# Nanobody mutations against a bacterial PCRF domain-containing protein

The target is a bacterial PCRF domain-containing protein.

Target sequence: MNALDFCKGMEIELTAWKAKLYDVMRKIERLSTGEKGKMLMNIQDLNIALTEMEDKIESLKTECPSDWSPQKKKIDDAHVDMRSKYEETMAYIGKASPVSIPG

Starting nanobody binder, numbered sequentially: EVQLVESGGGTVQPGGSLRLSCEVSGTDIFIKKWGWDRQAPGKQRELVATISRSGRTKYADSVKGRFAISRDKDKNTVYLEMNNLKPEDTAVYYCDVEYSPLFSFLPERSWGQGTQVTVSS

Co-folded model of the target and the binder:
Amino acid sequence: MNALDFCKGMEIELTAWKAKLYDVMRKIERLSTGEKGKMLMNIQDLNIALTEMEDKIESLKTECPSDWSPQKKKIDDAHVDMRSKYEETMAYIGKASPVSIPG
Amino acid sequence: EVQLVESGGGTVQPGGSLRLSCEVSGTDIFIKKWGWDRQAPGKQRELVATISRSGRTKYADSVKGRFAISRDKDKNTVYLEMNNLKPEDTAVYYCDVEYSPLFSFLPERSWGQGTQVTVSS
Repeated sequence: MNALDFCKGMEIELTAWKAKLYDVMRKIERLSTGEKGKMLMNIQDLNIALTEMEDKIESLKTECPSDWSPQKKKIDDAHVDMRSKYEETMAYIGKASPVSIPG
Repeated sequence: EVQLVESGGGTVQPGGSLRLSCEVSGTDIFIKKWGWDRQAPGKQRELVATISRSGRTKYADSVKGRFAISRDKDKNTVYLEMNNLKPEDTAVYYCDVEYSPLFSFLPERSWGQGTQVTVSS
């Protein structure tokens, strides 16, 4: 797999993550005003993680290094971090919801 | 809503230096990128420099090595240090940000009113 193919795959994952984060926003909108306030830091963390992943992918595409293993590792680590923050946020929404959040 | 206030423009001789500043303010927004654009008379607006939240910079080829973009996180200010200025750098310079409102991932862009930079002998 070359760097361009890896970046294309990660851009697809990024698009899926944007959709997941949009779904998070819709679920949070159904929470009480007080619970929404508690979620502000989680939302900022998700925005930061998404933006950093985007920035790393774009850098790999434009720099075209011959040895891109360090950049791949940074993007893979950013992806793991994004997933962890998402799962943490969804767990918190589950605790804050009364029974279910209708879809 | 984001508000951008540029300063630091002026007239200098070729080879001179200027430092542009842009103070960015707003509530309930997440800023992804800061940047500077310029528009010379009769020309299309062009990107000059950007800086990401992680500090990664990009420059137009015409200004590489002469211009430096930076941020002051404490004052929420972005700067453009312009050195070795040339007549072709004459333009209105606009501060810009790429941002989104919190609880939204719909990207928006805003520009300031611009500051004039004139390089003439």

All structures and binding effects described here are computed, not measured.

## Mutant 1

Where Phe30Tyr/Arg56Lys/Phe105Ser is made in the starting binder, predicted affinity drops. Originally, Phe30 (CDR1) lies against target Asn47, Ile48 and Thr51, Arg56 (CDR2) pairs with target Glu63, and Phe105 (CDR3) covers target Leu21, Tyr22 and Met25. The mutant cannot be placed reliably, perhaps because serine leaves that hydrophobic patch bare. The starting binder remains the template, meaning the best design so far.

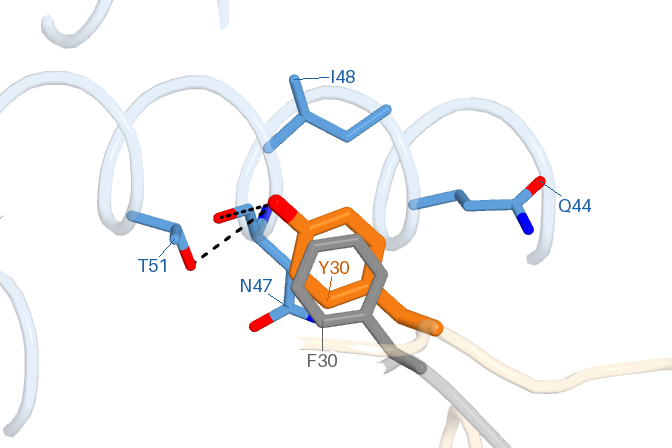
Phe30Tyr near target Asn47, Ile48 and Thr51, with the old side chain gray, the new one orange and target residues blue. In every panel, a dashed line is a polar contact in that particular model; the text follows the consensus of the predictions, so the two can differ.

## Mutant 2

Modeling places Lys32Gln/Arg56Lys/Ser104Trp below the template, with no dependable binding geometry. Glutamine cannot preserve the salt bridge from binder Lys32 to target Glu54. Tryptophan may also be too bulky where Ser104 only grazes target Met25.

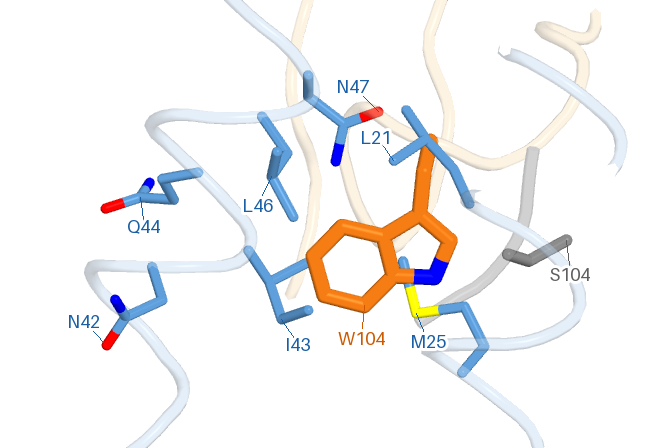
Ser104Trp overlaid on the template's pose, near target Met25 and Asn47.

## Mutant 3

If Phe30Ser/Arg56Asn/Phe103Leu were made, binding would probably be compromised. The mutant's position is unresolved, but it gives up a charge and two rings, including that of Phe103, which rests on target Ile28, Leu40 and Ile43. The smaller side chains may cover the target's helices less well.

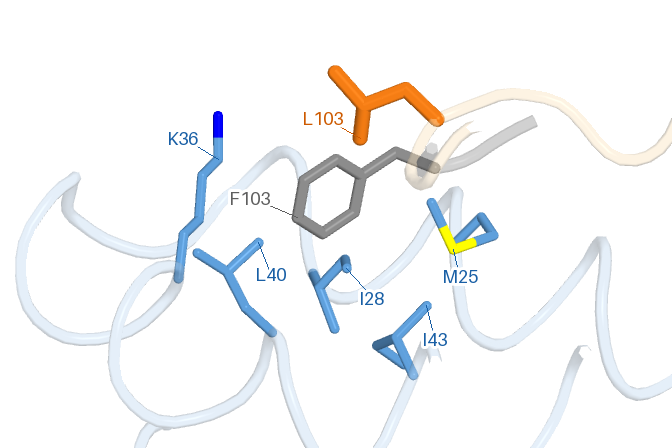
Phe103Leu near target Ile28, Leu40 and Ile43.

## Mutant 4

Lys32Tyr/Ser54His/Leu102Gln seems, in the model, unfavorable to binding, and yields no reliable complex. It alters three binder contacts: the Lys32 salt bridge, the Ser54 hydrogen bond to target Asp55, and Leu102 packing against target Leu40. Any of them could explain the loss.

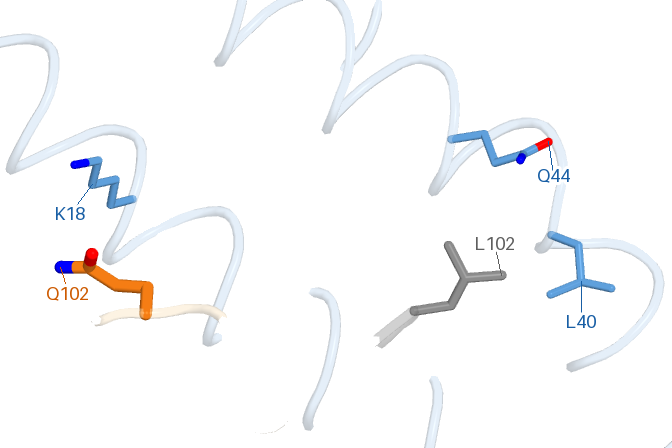
Leu102Gln overlaid on the template's pose, near target Leu40 and Gln44.

## Mutant 5

Modeled here is Asp28Val/Ser100Asn/Phe103Tyr, and it appears to impair binding. Neither Asp28 nor Ser100 touches the target consistently, while tyrosine retains the ring at binder position 103. With the mutant's placement uncertain, the contacts do not explain the result.

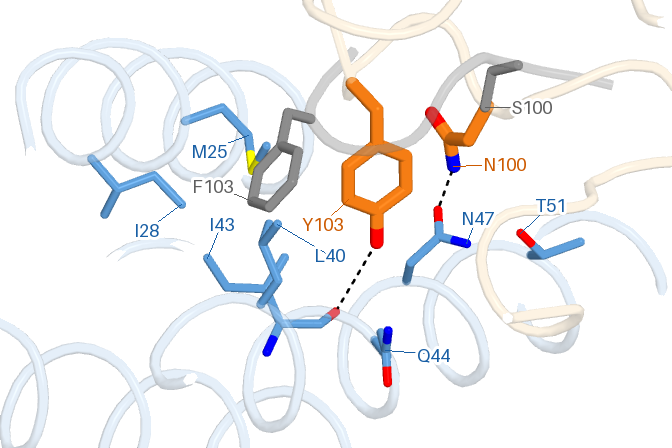
Phe103Tyr and Ser100Asn near target Ile28, Leu40, Ile43 and Asn47.

## Mutant 6

The predicted outcome of Arg53Met/Leu102Gln/Phe105Ser for target engagement is a loss, with no trustworthy pose. Arg53 only brushes target Ile48, whereas Leu102 and Phe105 both sit on hydrophobic target surface. Making those two polar is the likelier cause.

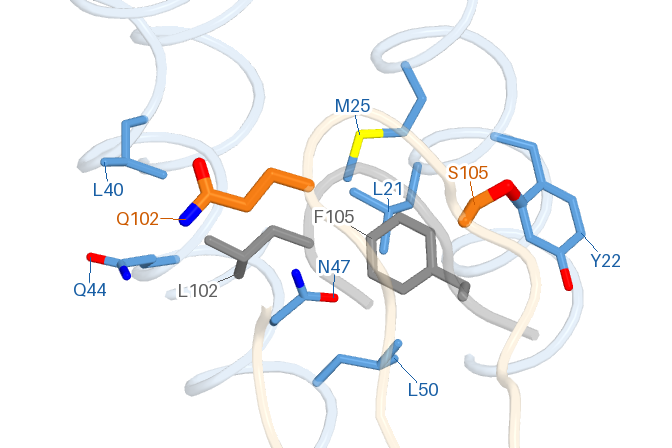
Phe105Ser and Leu102Gln near target Leu21, Tyr22, Met25 and Leu40.

## Mutant 7

Where Arg53Tyr/Ser100Thr/Phe103Tyr is made, predicted affinity climbs. Tyr53 packs against target Ile48, which arginine hardly reached, and Thr100 lightly touches target Asn47. Tyr103 keeps the ring's contacts, adds packing on target Lys36, and hydrogen-bonds to the backbone of target Lys36 and Gly37. Binder Leu106 also gains contact with target Tyr22.

Phe103Tyr was present in mutant 5 too, so its value may depend on the accompanying mutations. This mutant becomes the template.

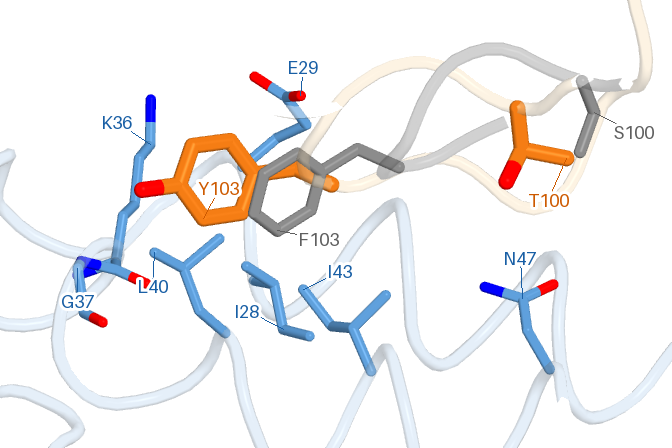
Phe103Tyr and Ser100Thr near target Lys36, Gly37, Leu40 and Asn47.

## Mutant 8

Modeling places Lys32Asn/Thr100Asn/Phe105Gln far below the template, without a credible pose. Binder Phe105 now nestles among target Leu21, Val24, Met25, Ile43, Leu46 and Asn47, a largely hydrophobic site that should suit glutamine poorly. Asn32 also lacks the charge to pair with target Glu54.

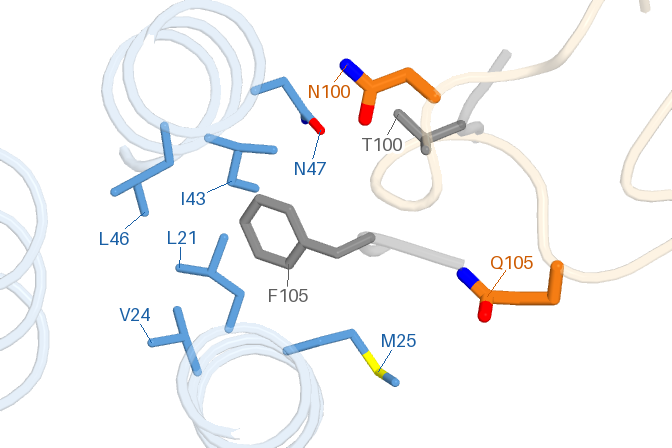
Phe105Gln and Thr100Asn overlaid on the template's pose, near target Leu21, Met25, Ile43 and Asn47.

## Mutant 9

If Ile29Thr/Phe30Leu/Phe105Ile were made, binding would probably weaken. Ile29 only skims target Gln44, but both phenylalanines are well packed. No firm geometry emerges even though their replacements are hydrophobic, suggesting that ring size or shape matters at one or both sites.

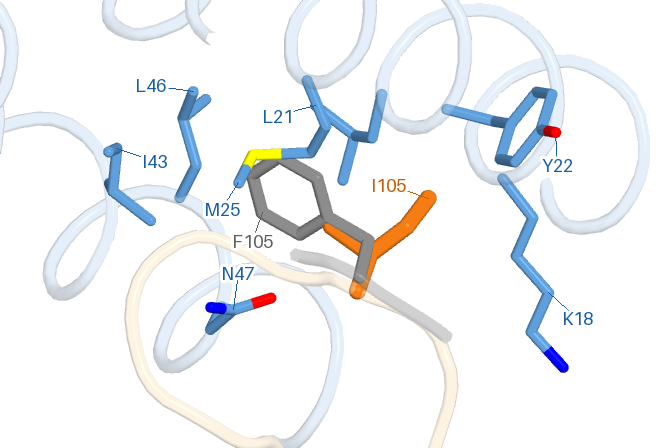
Phe105Ile near target Leu21, Met25, Ile43 and Leu46.

## Mutant 10

Phe30Trp/Tyr53Leu/Ser104Arg seems, by prediction, highly unfavorable to binding, and the complex is poorly defined. Phe30 and Tyr53 both lean on target Ile48, so enlarging one and shrinking the other may spoil their fit. Arginine also brings bulk and charge where Ser104 lightly touches target Met25 and Asn47.

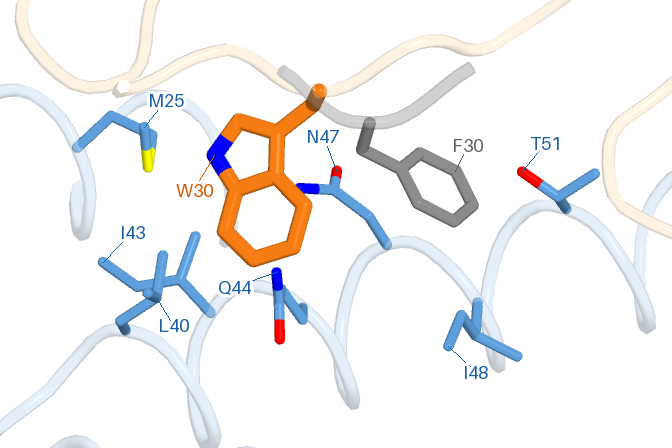
Phe30Trp near target Asn47, Ile48 and Thr51.

## Mutant 11

Modeled here is Phe30Tyr/Tyr103Lys/Phe105Ile, and it appears to impair binding severely. The new contacts cannot be assigned. Both CDR3 rings that meet the hydrophobic target surface are removed, and a charged lysine is probably a poor substitute beside target Ile28, Leu40 and Ile43.

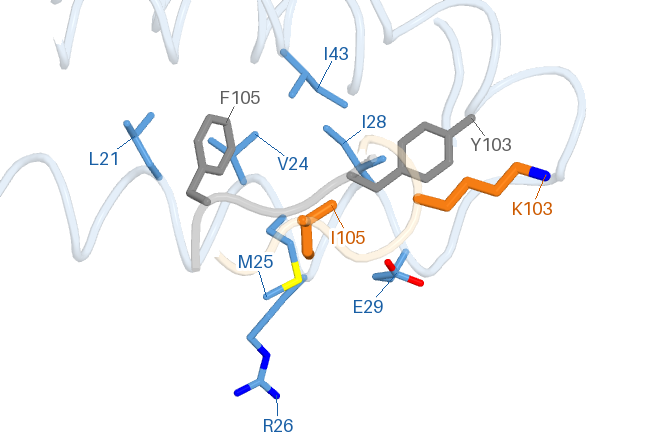
Phe105Ile and Tyr103Lys overlaid on the template's pose, near target Met25, Ile28 and Ile43.

## Mutant 12

The predicted outcome of Phe30Met/Ser52Arg/Tyr103Gln is a loss, with no reliable placement. Binder Ser52 (CDR2) hydrogen-bonds to target Asp55, and arginine, although complementary in charge, may be too long there. The loss of two packed rings is an equally plausible cause.

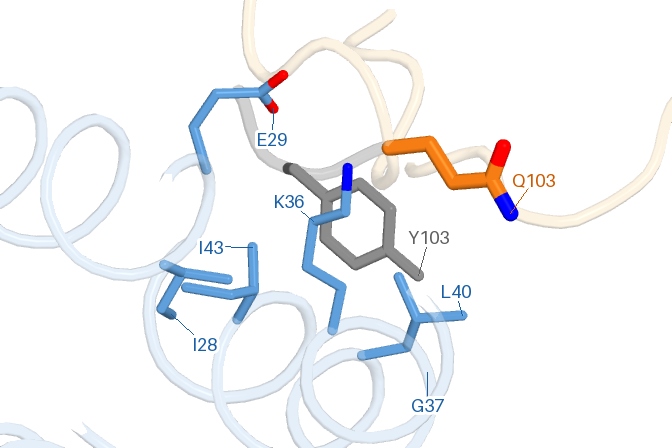
Tyr103Gln near target Ile28, Lys36 and Leu40.

## Mutant 13

Where Asp28Phe/Leu102Pro/Leu106Ile is made, predicted affinity climbs sharply. Ile106 keeps leucine's contact with target Tyr22 and adds Met25. Pro102 largely withdraws from target Leu40, and Phe28, like the aspartate before it, makes no lasting contact.

Binder Ile29 now packs against target Leu40 and Ile43, and its backbone hydrogen-bonds to target Gln44. Binder Tyr103 loses its contact with target Ile28 and its hydrogen bond to target Lys36. Proline may stiffen CDR3 or make room for CDR1, but no mutation is tested alone. This mutant becomes the template.

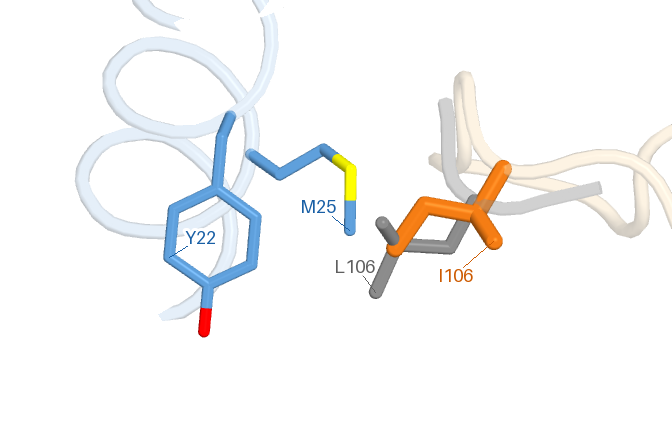
Leu106Ile near target Tyr22 and Met25.

## Mutant 14

Modeling places Ile29Val/Ser52Thr/Glu108Ser far below the template. Val29 still touches target Ile43 and Gln44 but loses Leu40 and the backbone hydrogen bond. Thr52 retains the hydrogen bond to target Asp55 and presses against it, while binder position 108 stays out of contact.

In CDR3, Tyr103 loses target Ile43, Ser104 its backbone hydrogen bond to target Asn47, and Ile106 its contact with target Tyr22. Small changes may thus unsettle another loop.

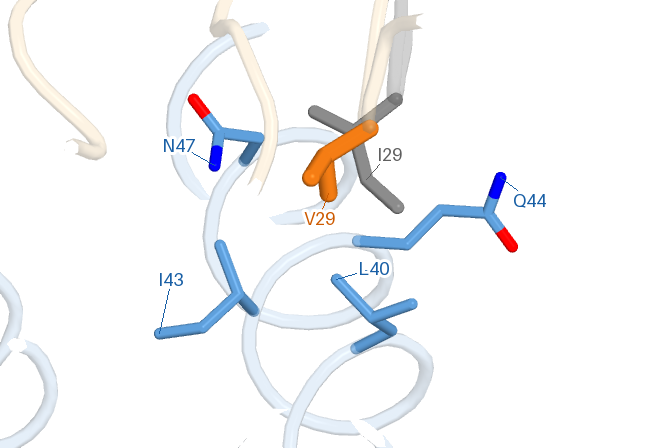
Ile29Val near target Leu40, Ile43 and Gln44.

## Mutant 15

If Ile29Val/Arg56Pro/Arg109His were made, binding would probably improve. Pro56 trades arginine's contacts with target Glu58, Ser59 and Thr62 for packing on Asp55. Val29 loses steady contact, and His109, like Arg109, has none.

Elsewhere in the binder, Phe28 settles onto target Leu40, Lys32 hydrogen-bonds to target Thr51, and Thr100 hydrogen-bonds to target Asn47, although Tyr103 loses target Ile43. These gains may outweigh the losses, and they show that Ile29Val can be accommodated. All three mutations enter the template.

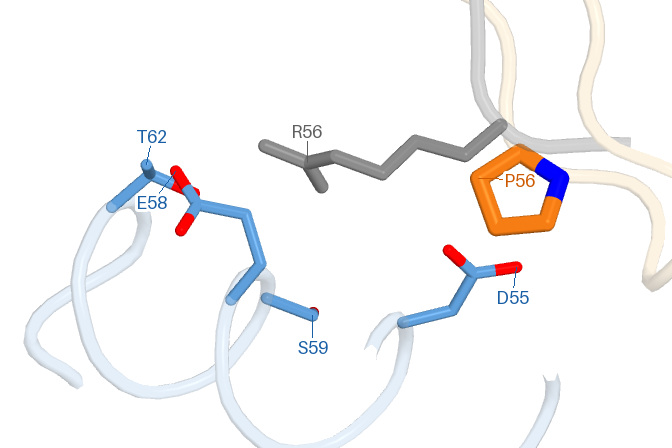
Arg56Pro near target Asp55, Glu58, Ser59 and Thr62.

## Mutant 16

Ser52Thr/Lys58Thr/Thr100Val seems, in the model, strongly unfavorable to binding. Val100 touches target Asn47 but lacks the hydroxyl to hydrogen-bond with it. Thr52 again bonds to and packs against target Asp55, and binder position 58 has no steady contact before or after.

Binder Phe28 leaves target Leu40 and binder Lys32 loses its bond to target Thr51, which new contacts by binder Val29, Ser54 and Tyr103 apparently fail to offset. Both mutants carrying Ser52Thr fare much worse, hinting that its extra methyl group is unwelcome.

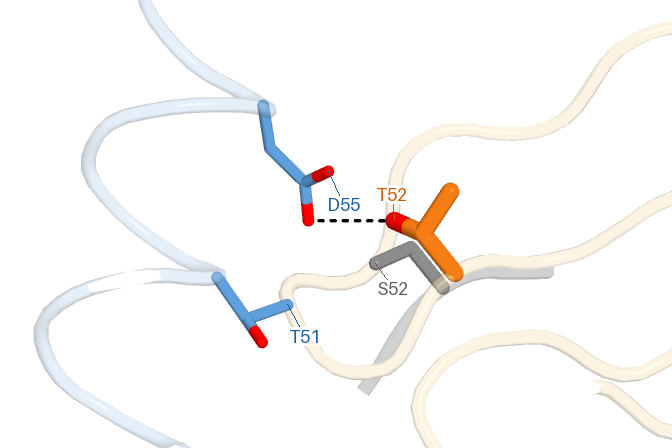
Ser52Thr near target Thr51 and Asp55.

## Mutant 17

Modeled here is Pro56Leu/Thr100Pro/Tyr103Arg, and it appears to impair binding greatly. The binder shifts, and Arg103 forms a salt bridge with target Glu29 in place of tyrosine's packing on target Lys36 and Leu40. Leu56 keeps target Asp55 and adds Glu58, while Pro100 touches target Asn47 without a hydrogen bond.

The binder also loses its Phe28 packing and hydrogen bonds from Lys32 and Ser104, and Lys32 approaches the like-charged target Lys18. The new salt bridge apparently cannot compensate.

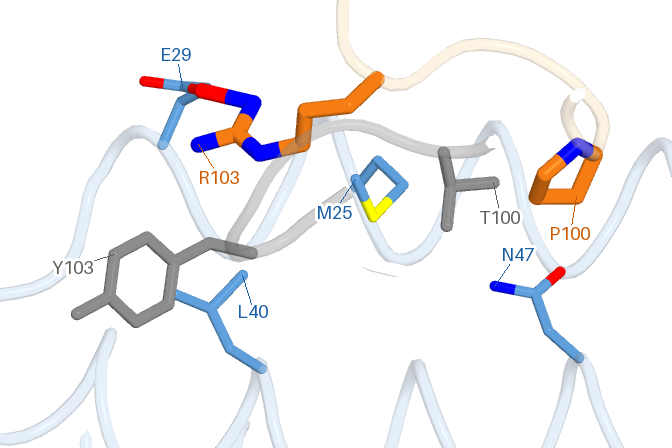
Tyr103Arg and Thr100Pro near target Glu29, Leu40 and Asn47, with the old binder overlaid on the new pose.

## Mutant 18

The predicted outcome of Phe30Ser/Tyr103Asp/Ser104Gln is a large loss, with the binding geometry undetermined. Small polar residues replace the rings that cover target Ile48 and Leu40, probably sacrificing packing. Glutamine may also disturb the backbone hydrogen bond from binder position 104 to target Asn47.

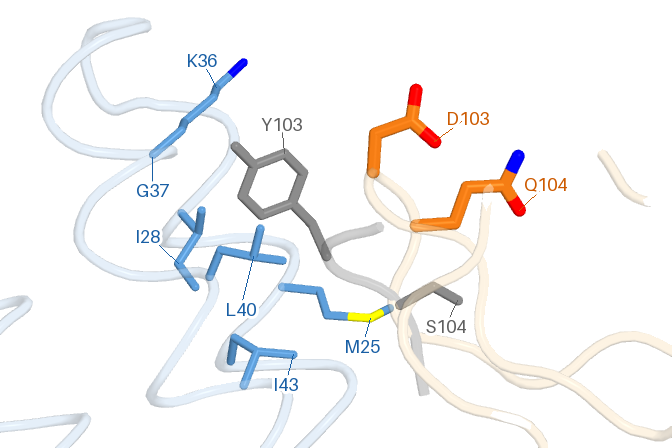
Tyr103Asp and Ser104Gln near target Met25, Lys36 and Leu40.

## Mutant 19

Where Tyr103Phe/Ser104Thr/Phe105Tyr is made, predicted affinity falls steeply. The binder shifts, and Tyr105 leaves target Leu21, Val24, Leu46 and Asn47 for Ile28 and Lys36, keeping Met25 and Ile43 and hydrogen-bonding to the Lys36 backbone. Phe103 exchanges its packing for a backbone hydrogen bond to target Lys36, and Thr104 loses the bond to target Asn47.

The hydrophobic site may not tolerate a hydroxyl at binder position 105, although the other two mutations could also drive the shift.

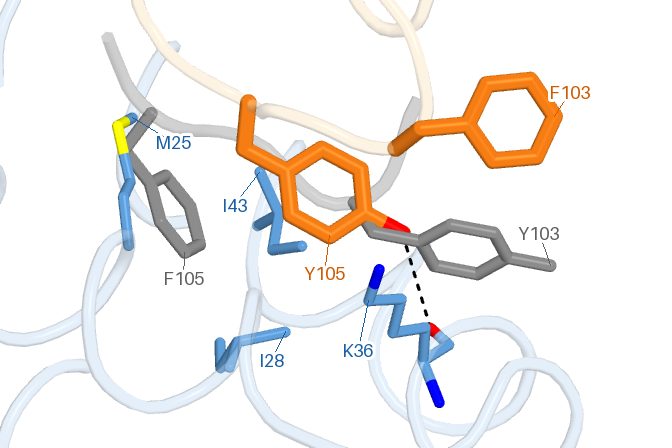
Phe105Tyr and Tyr103Phe near target Met25, Ile28, Lys36 and Ile43, with the old binder overlaid on the new pose.

## What the predictions favor

The best design is mutant 15, which carries the mutations of mutants 7 and 13 as well as its own. It is predicted to bind far better than the starting binder, with moderate confidence in the modeled interface.

Final sequence: EVQLVESGGGTVQPGGSLRLSCEVSGTFVFIKKWGWDRQAPGKQRELVATISYSGPTKYADSVKGRFAISRDKDKNTVYLEMNNLKPEDTAVYYCDVEYTPPYSFIPEHSWGQGTQVTVSS

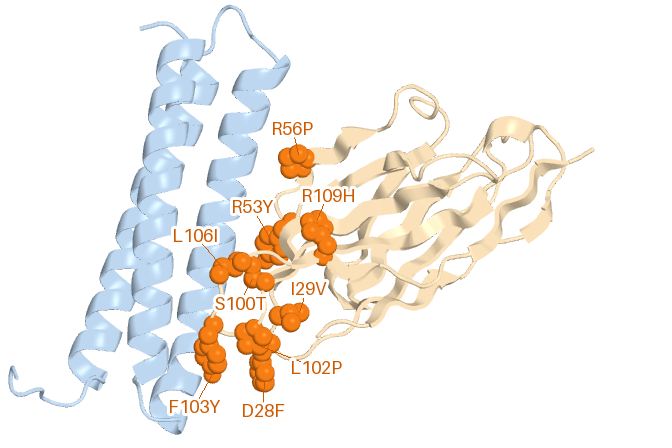
The final complex, with the target pale blue, the binder pale orange and side chains that differ from the start as orange spheres.

Because mutations are always tested in groups, preferences at single positions are inferences. On the hydrophobic part of the target's helices, the predictions favor Phe105 in the site around target Leu21, Met25, Ile43 and Leu46, with Ile106 beside it on target Tyr22 and Met25. They also favor binder aromatics at two other sites: Phe28 and Tyr103 on target Leu40, and Phe30 and Tyr53 on target Ile48.

The polar target residues appear to want closely fitted partners. Binder Lys32 serves target Glu54 and Thr51, and the hydroxyls of binder Ser52 and Ser54 suit target Asp55, with Pro56 packed alongside. Binder Thr100 and the Ser104 backbone hydrogen-bond to target Asn47.

The predictions argue against replacing binder Phe30 or Phe105, even conservatively, removing the ring at 103 or the charge at 32, and enlarging Ser52 or Ser104. They also caution against a new salt bridge or hydrogen bond that comes at the cost of displacing the aromatic rings.